User: The target is a tetratricopeptide repeat protein from Curtobacterium: MSEYDVLVAECVGTALEAVMRQHRGKALLANGETERAVEDFQRAVELRRTADPVLLASAEQGLAVARARVDRGSSQPKWRATGW

The starting antibody Fv, numbered sequentially along each chain, is: VH: QVQLVQSGAEVKKPGSSVKVSCKASGGTSNIYAVHWVRQAPGQGLEWMGIIILESGRAYYNQRFKGRVTITADESTSTAYMELSSLRSEDTAVYYCARPDPEYPSFDVLAVWGQGTLVTVSS VL: DIVMTQTPLSLSVTPGQPASISCRSSQSLLELYGDILLHWYLQKPGQSPQLLIYEVSNRASGVPDRFSGSGSGTDFTLKISRVEAEDVGVYYCMQSLGSPYTFGQGTKLEIK

Co-folded model of the target and the binder:
């Protein structure tokens, strides 16, 4: 965790920021820090808007997972959790 | 435990379209993306595209440029893949597949549907 | 497209013996500071593919420890320490680093 915090800080504003945000977001989810994970995945989506479509899609998937876990922490997620 | 159940086999003529459905059932896991992969008889696997369910945005393998449309219907928990302007070389088994949110990789195809055979013949 | 090349394309193994399958990518799959986005699937006869190994070396749930993966950069290997009858099928590597996702040609594993 703290290694990722240093790496993300070093990469802000560089071509590597999206990659590091994605990577820290995944680690934050594993550690239960879901609201921080949302922030990282949101930033990754923003940075990848014109990047390779599957990399953008990967960030969007991370964001969706992170948001669903935040919602579970407060209440049952809306439509995306009940049949999906 | 989540299952992906696909629509039945189809026989189509060249130039027509096919729409294959993929319904999620049997579980409570979040499904946040659905991929489509095809396999021609005796051949390997070919990725066709993905839909992100939250946004409704789809991304495609450019090999299919303009012929494939992937959609989803939230109310029925069903994703669809439509392939138009069918040719004989589109004869294949079409699979839907999804990631599992419990894996740290969001881009792996952890759960697969049973496949739908589409035969294109004159 | 990133081309994934598997060798061998066909493999016949005596039960209890090891097997090794190679997968080579046309460009590095190392995401800088990130994970190596190389995965393995098994398609048993008459079945859909199933996830076997993700990110080079991590076994999917329920996959026996006789399956292992290794590699980096462009060179990857799937090993089965002792092949069993249930291991028959076609093994595929896949990359998820770039659009489109691409699979190797497949390696058919048979029992002698």
């Amino acid at each position: 965790m703290s290694e990722y915090d240093v790496l993300v800080a070093e990469c802000v504003g560089t071509a590597l920021e999206a990659v590091m945000r994605q990577h820290r977001g995944k680690a934050l989810l594993a550690n239960g820090e879901t609201e921080r994970a949302v922030e990282d995945f949101q930033r990754a989506v923003e940075l990848r808007r014109t990047a390779d479509p599957v990399l953008l899609a990967s960030a969007e998937q991370g964001l969706a997972v992170a948001r669903a876990r935040v919602d579970r922490g407060s209440s049952q997620p809306k439509w995306r959790a009940t049949g999906w | 435990q989540v299952q992906l159940v696909q629509s039945g086999a189809e026989v189509k003529k060249p130039g027509s379209s096919v729409k294959v459905s993929c319904k999620a059932s049997g579980g409570t896991s979040n499904i946040y993306a659905v991929h489509w992969v095809r396999q021609a008889p005796g051949q390997g696997l070919e990725w066709m595209g993905i839909i992100i369910l939250e946004s409704g945005r789809a991304y495609y393998n450019q090999r299919f440029k303009g012929r494939v449309t992937i959609t989803a219907d939230e109310s029925t928990s069903t994703a669809y893949m439509e392939l138009s302007s069918l040719r004989s070389e589109d004869t294949a088994v079409y699979y839907c597949a999804r990631p599992d949110p419990e894996y740290p990789s969001f881009d792996v195809l952890a759960v697969w549907g049973q496949g739908t055979l589409v035969t294109v013949s004159s | 497209d990133i081309v994934m090349t598997q060798t061998p394309l066909s493999l016949s193994v005596t039960p209890g013996q090891p097997a090794s399958i190679s997968c080579r990518s046309s460009q590095s799959l190392l995401e800088l500071y990130g994970d190596i986005l190389l995965h393995w699937y098994l398609q048993k006869p008459g079945q859909s593919p199933q996830l076997l190994i993700y990110e080079v070396s991590n076994r999917a749930s329920g996959v026996p420890d006789r399956f292992s993966g290794s590699g980096s950069g462009t060179d990857f290997t799937l090993k089965i320490s002792r092949v069993e009858a249930e291991d028959v099928g076609v093994y595929y590597c896949m990359q998820s680093l770039g659009s489109p996702y691409t699979f190797g040609q497949g390696t058919k594993l048979e029992i002698k």

All structures and effects on binding here are a prediction model's plausible guesses, not measurements.

What happens with VH F106Y in CDR-H3 and VL L97F in CDR-L3?

Reply: Predicted binding is weaker. VH F106 nestles among target K26, L29, F41, Q61, G62 and V65, with a backbone hydrogen bond to Q61. Tyrosine hydrogen-bonds to target Q22 instead and loses K26, L29 and V65, suggesting that its hydroxyl unseats the ring. VL 97 only grazes target V54 and L55 either way, though its edit may share the blame.

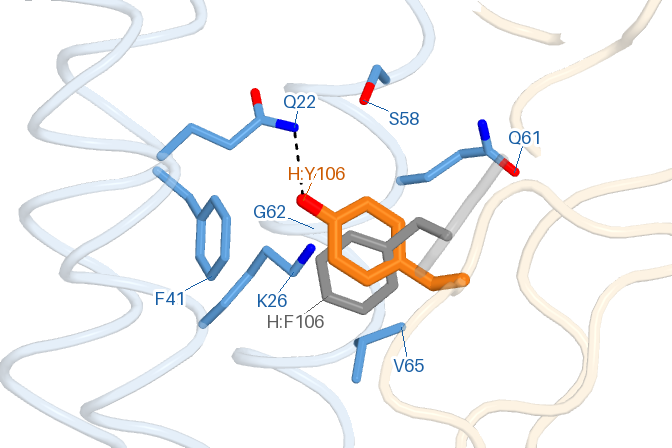
VH F106Y near target Q22, F41 and Q61, with the old side chain gray, the new one orange and target residues blue. Dashes in these pictures mark polar contacts in a single prediction; the text counts only contacts that most of the models share.

User: What about VL Y101H in CDR-L3?

Reply: This candidate ranks lower than the start. Both rings touch target V54, but VH W47 in the framework loses its contact with that valine. The smaller, more polar histidine probably makes a poorer hydrophobic enclosure for it.

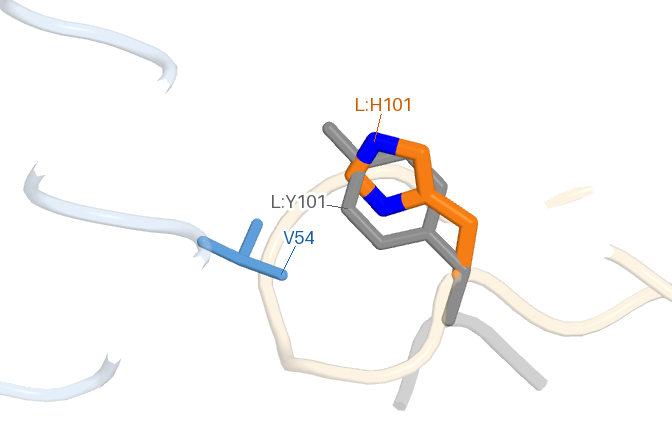
VL Y101H beside target V54.

User: And VH Y32L in CDR-H1 with VH P104R in CDR-H3?

Reply: Predicted affinity is about the same, so the start remains the current lead. At VH 32, leucine keeps target V65 and trades Q61 for W79. At VH 104, arginine merely brushes target K26, as proline does, and their like charges offer no attraction.

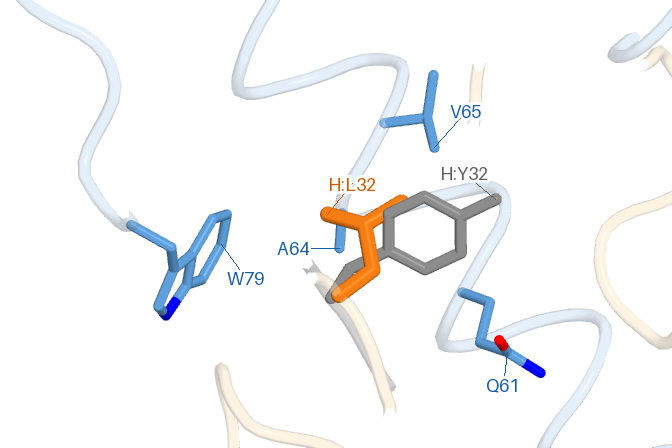
VH Y32L with target Q61, A64, V65 and W79.

User: How do VH N30D in CDR-H1 and VL E31N in CDR-L1 fare?

Reply: Predicted affinity falls sharply. In the current lead, VH N30 has only glancing contacts, while VL E31 rests against target V19 and forms a salt bridge with R48. The edited complex cannot be placed reliably, so contacts cannot show which charge change matters.

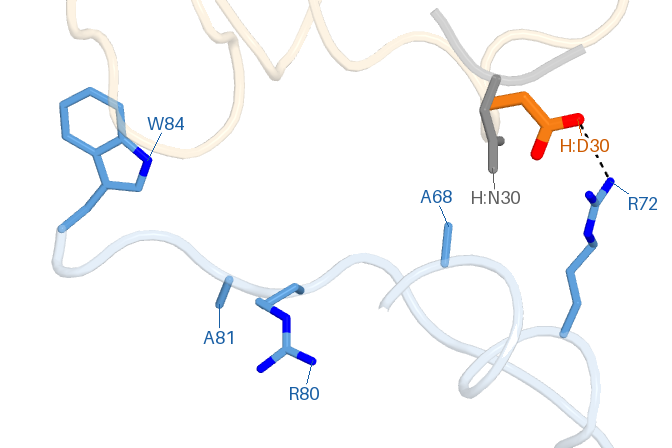
VH N30D with target A68, R80, A81 and W84.

User: What does VL L97V do in CDR-L3?

Reply: The ranking hardly moves, and the edit is not kept. Valine, like leucine, only skims target V54 and L55. The salt bridge from VL E31 to target R48 disappears, which suggests that it is dispensable.

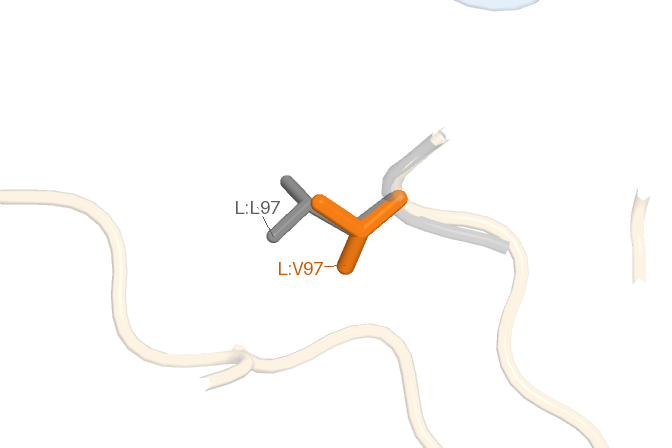
VL L97V, with no target residue close enough to draw.

User: And VH F106T in CDR-H3?

Reply: Predicted binding is much weaker, and no trustworthy bound arrangement emerges. Threonine is presumably too short and polar to fill the space that phenylalanine occupies between target F41, G62 and V65.

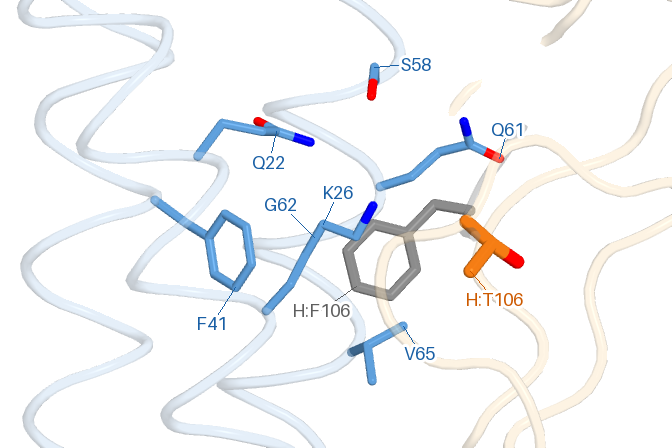
VH F106T with target K26, F41, Q61, G62 and V65.

User: What about VL S99I in CDR-L3?

Reply: It is expected to reduce affinity greatly. The serine lies against target V54 and makes a backbone hydrogen bond to D52. The new contacts are too uncertain to read, but a bulky, branched side chain may crowd this close approach.

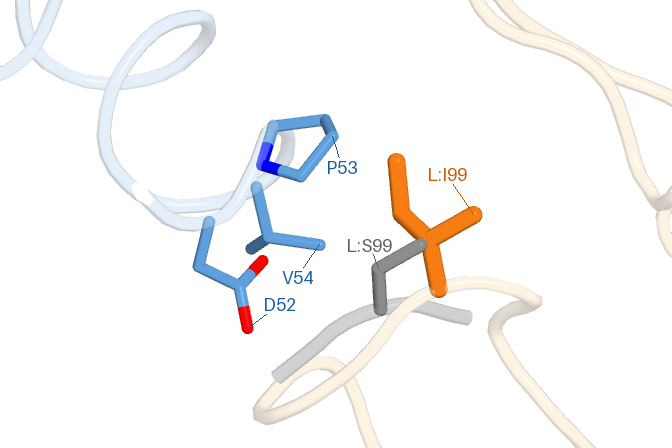
VL S99I with target D52, P53 and V54.

User: How does VH P104L in CDR-H3 compare?

Reply: Predicted affinity rises, making this candidate the current lead. Where proline scarcely reaches target K26, leucine lies against K26, L29 and A30 and makes a backbone hydrogen bond to K26. Replacing proline frees a backbone NH, but so does the earlier arginine, so leucine's nonpolar fit probably matters.

Nearby, VH E102 gains a salt bridge with target R69, and VH Y32 exchanges target Q61 for A68. The bridge from VL E31 to target R48 is lost.

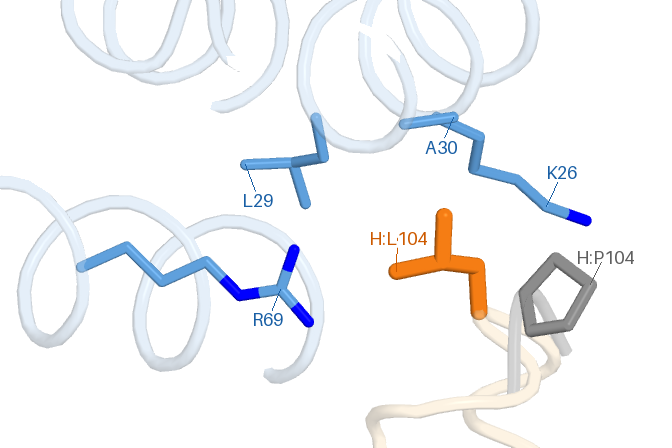
VH P104L with target K26, L29, A30 and R69.

User: What comes of adding VH Y103S in CDR-H3 and VL G98Q in CDR-L3?

Reply: Predicted binding is stronger, and both edits join VH P104L in the current lead. VH 103 has no stable target contact before or after, and VL 98 stays at the fringe of target D52 and V54. VL S99 gains target P53, while VH P101 loses target V65. These shifts do not clearly explain the gain, and neither edit can be credited alone.

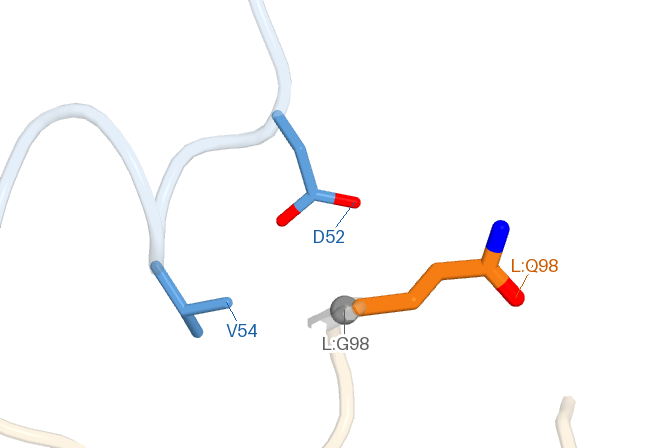
VL G98Q near target D52 and V54.

User: And VH R57N in CDR-H2 with VL S96N in CDR-L3?

Reply: The pair ranks below the current lead. At VH 57, a salt bridge to target E60 becomes a neutral hydrogen bond, while VL 96 remains marginal to target V54. VH D107 gains a hydrogen bond to target S58, but VH F106 loses its backbone bond to target Q61. Either the lost charge pairing or a disturbed CDR-H3 could be responsible.

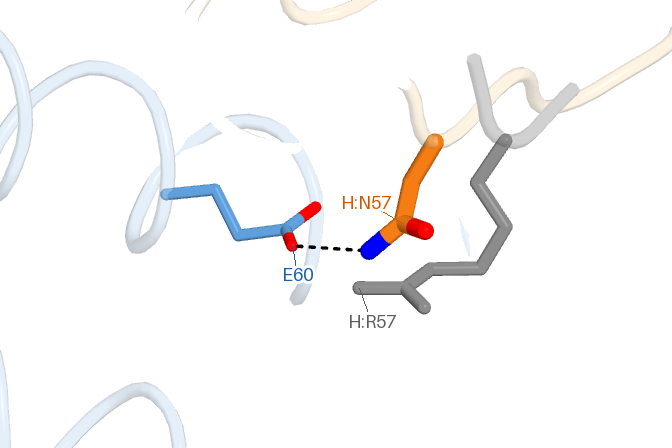
VH R57N beside target E60.

User: What does VH Y59R do in CDR-H2?

Reply: Predicted affinity drops steeply. Tyrosine covers target P53, L56 and A57 and hydrogen-bonds to E60. Arginine forms a salt bridge with E60 but keeps only P53 of that nonpolar patch. The added charge apparently cannot replace the ring's broad contact with the helix.

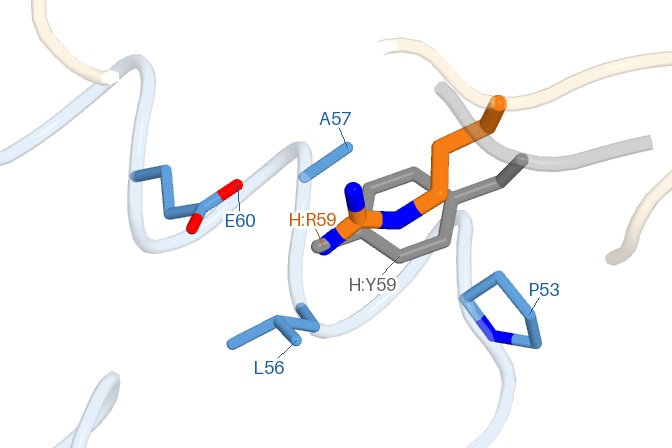
VH Y59R with target P53, L56, A57 and E60.

User: How about VH A33T in CDR-H1 with VH E54T in CDR-H2?

Reply: Together they are expected to reduce affinity. VH 33 swaps packing against target Q61 for a hydrogen bond to it, and VH 54 gives up its salt bridge to target R67. VH I52 also loses target Q61, and VH Y59 loses target A57 and its bond to E60, so displaced neighbors may contribute.

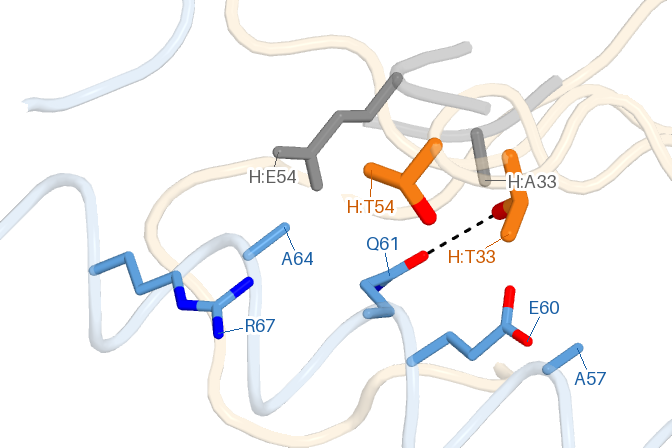
VH A33T and VH E54T with target A57, E60, Q61, A64 and R67.

User: And VH A33T paired with VH S55R in CDR-H2?

Reply: This candidate also ranks lower. Threonine touches and hydrogen-bonds to target Q61, yet VH I52 again loses Q61 and VH Y59 loses target A57. VH 55, previously without a stable contact, forms a salt bridge to target E60 as VH R57 loses its own. The repeated packing losses cast suspicion on VH A33T without isolating it.

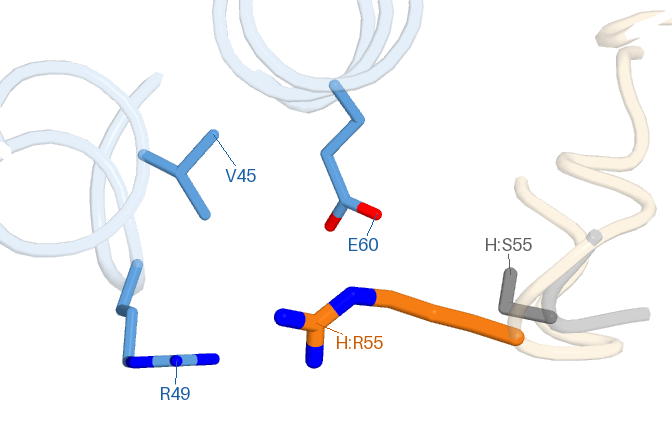
VH S55R with target V45, R49 and E60.

User: What about VL L30V in CDR-L1?

Reply: Predicted binding is essentially unchanged, and the current lead stays. Neither side chain makes lasting contact with the target, so shortening it plausibly costs little.

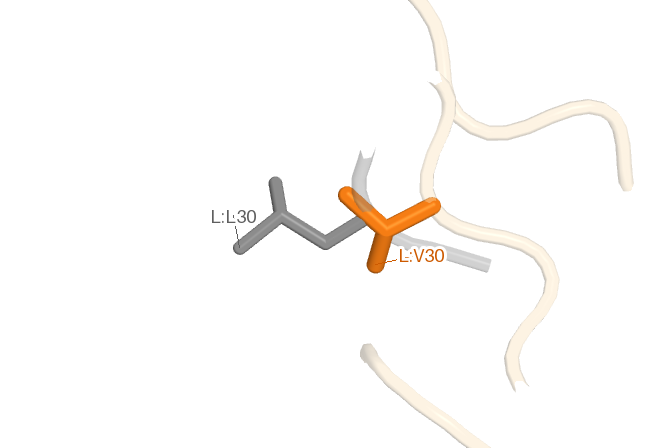
VL L30V, with no target residue near enough to show.

User: How does VH E54T fare with VH S105N in CDR-H3?

Reply: It ranks about level with the current lead, and neither edit is kept. VH 54 trades its salt bridge with target R67 for contact with A64, while VH 105 still only grazes target K26. The R67 bridge thus seems replaceable, which points further toward VH A33T in the earlier pairing.

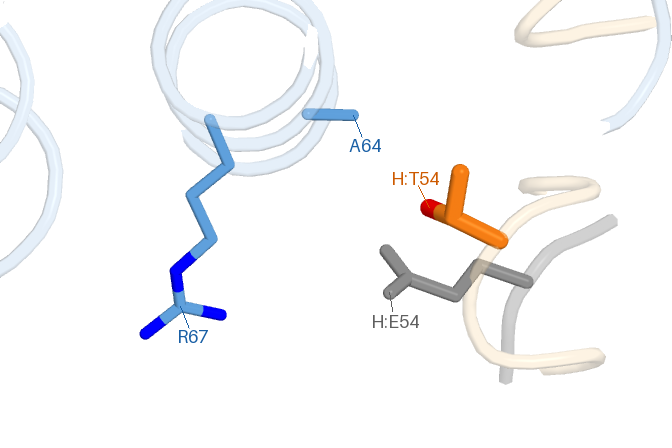
VH E54T with target A64 and R67.

User: And VH A33V alone in CDR-H1?

Reply: Predicted binding is far weaker. Valine touches target Q61 as alanine does, but VH I52 loses its contact with Q61 and VH F106 loses its backbone bond to it. New polar contacts from VL E31 and VL S99 do not compensate. As with threonine, a branched side chain probably crowds a spot sized for a methyl group.

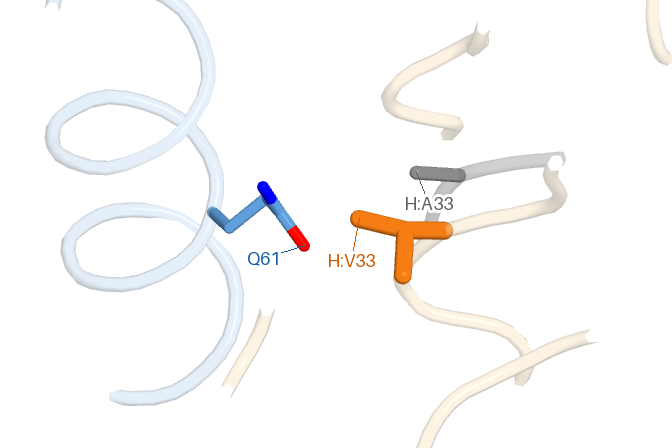
VH A33V beside target Q61.

User: Which design ranks highest overall?

Reply: The candidate carrying VH P104L, VH Y103S and VL G98Q ranks far above the start, with moderate confidence in its predicted interface: VH: QVQLVQSGAEVKKPGSSVKVSCKASGGTSNIYAVHWVRQAPGQGLEWMGIIILESGRAYYNQRFKGRVTITADESTSTAYMELSSLRSEDTAVYYCARPDPESLSFDVLAVWGQGTLVTVSS VL: DIVMTQTPLSLSVTPGQPASISCRSSQSLLELYGDILLHWYLQKPGQSPQLLIYEVSNRASGVPDRFSGSGSGTDFTLKISRVEAEDVGVYYCMQSLQSPYTFGQGTKLEIK

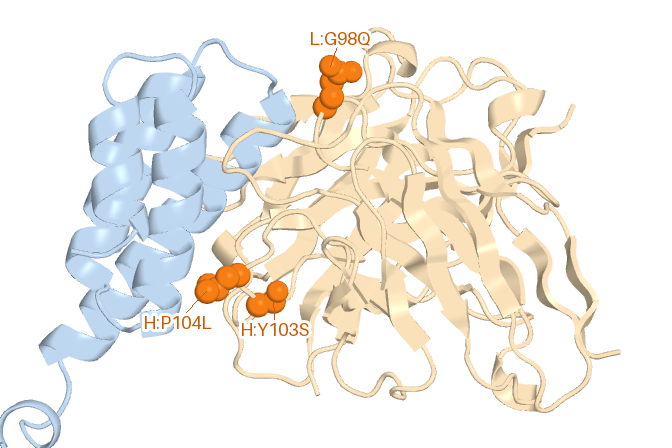
The whole final complex, with the target pale blue, the binder pale orange and side chains that differ from the start as orange spheres.

User: What does this target want from a binder?

Reply: The predictions favor close nonpolar contact with its helices: phenylalanine at VH 106 against target F41, G62 and V65, leucine at VH 104 against target K26, L29 and A30, and tyrosines at VH 59 along target P53, L56 and A57 and at VL 101 against target V54. They favor small residues at close approaches, namely alanine at VH 33 by target Q61 and serine at VL 99 by target D52. Arginine at VH 57 facing target E60, and VH S103 together with VL Q98, are supported only by paired edits.

The salt bridges to target R48 and R67 appear optional. The changes to avoid are branched side chains at VH 33 or VL 99, and trading well-seated aromatic packing for a new hydrogen bond or charge pair.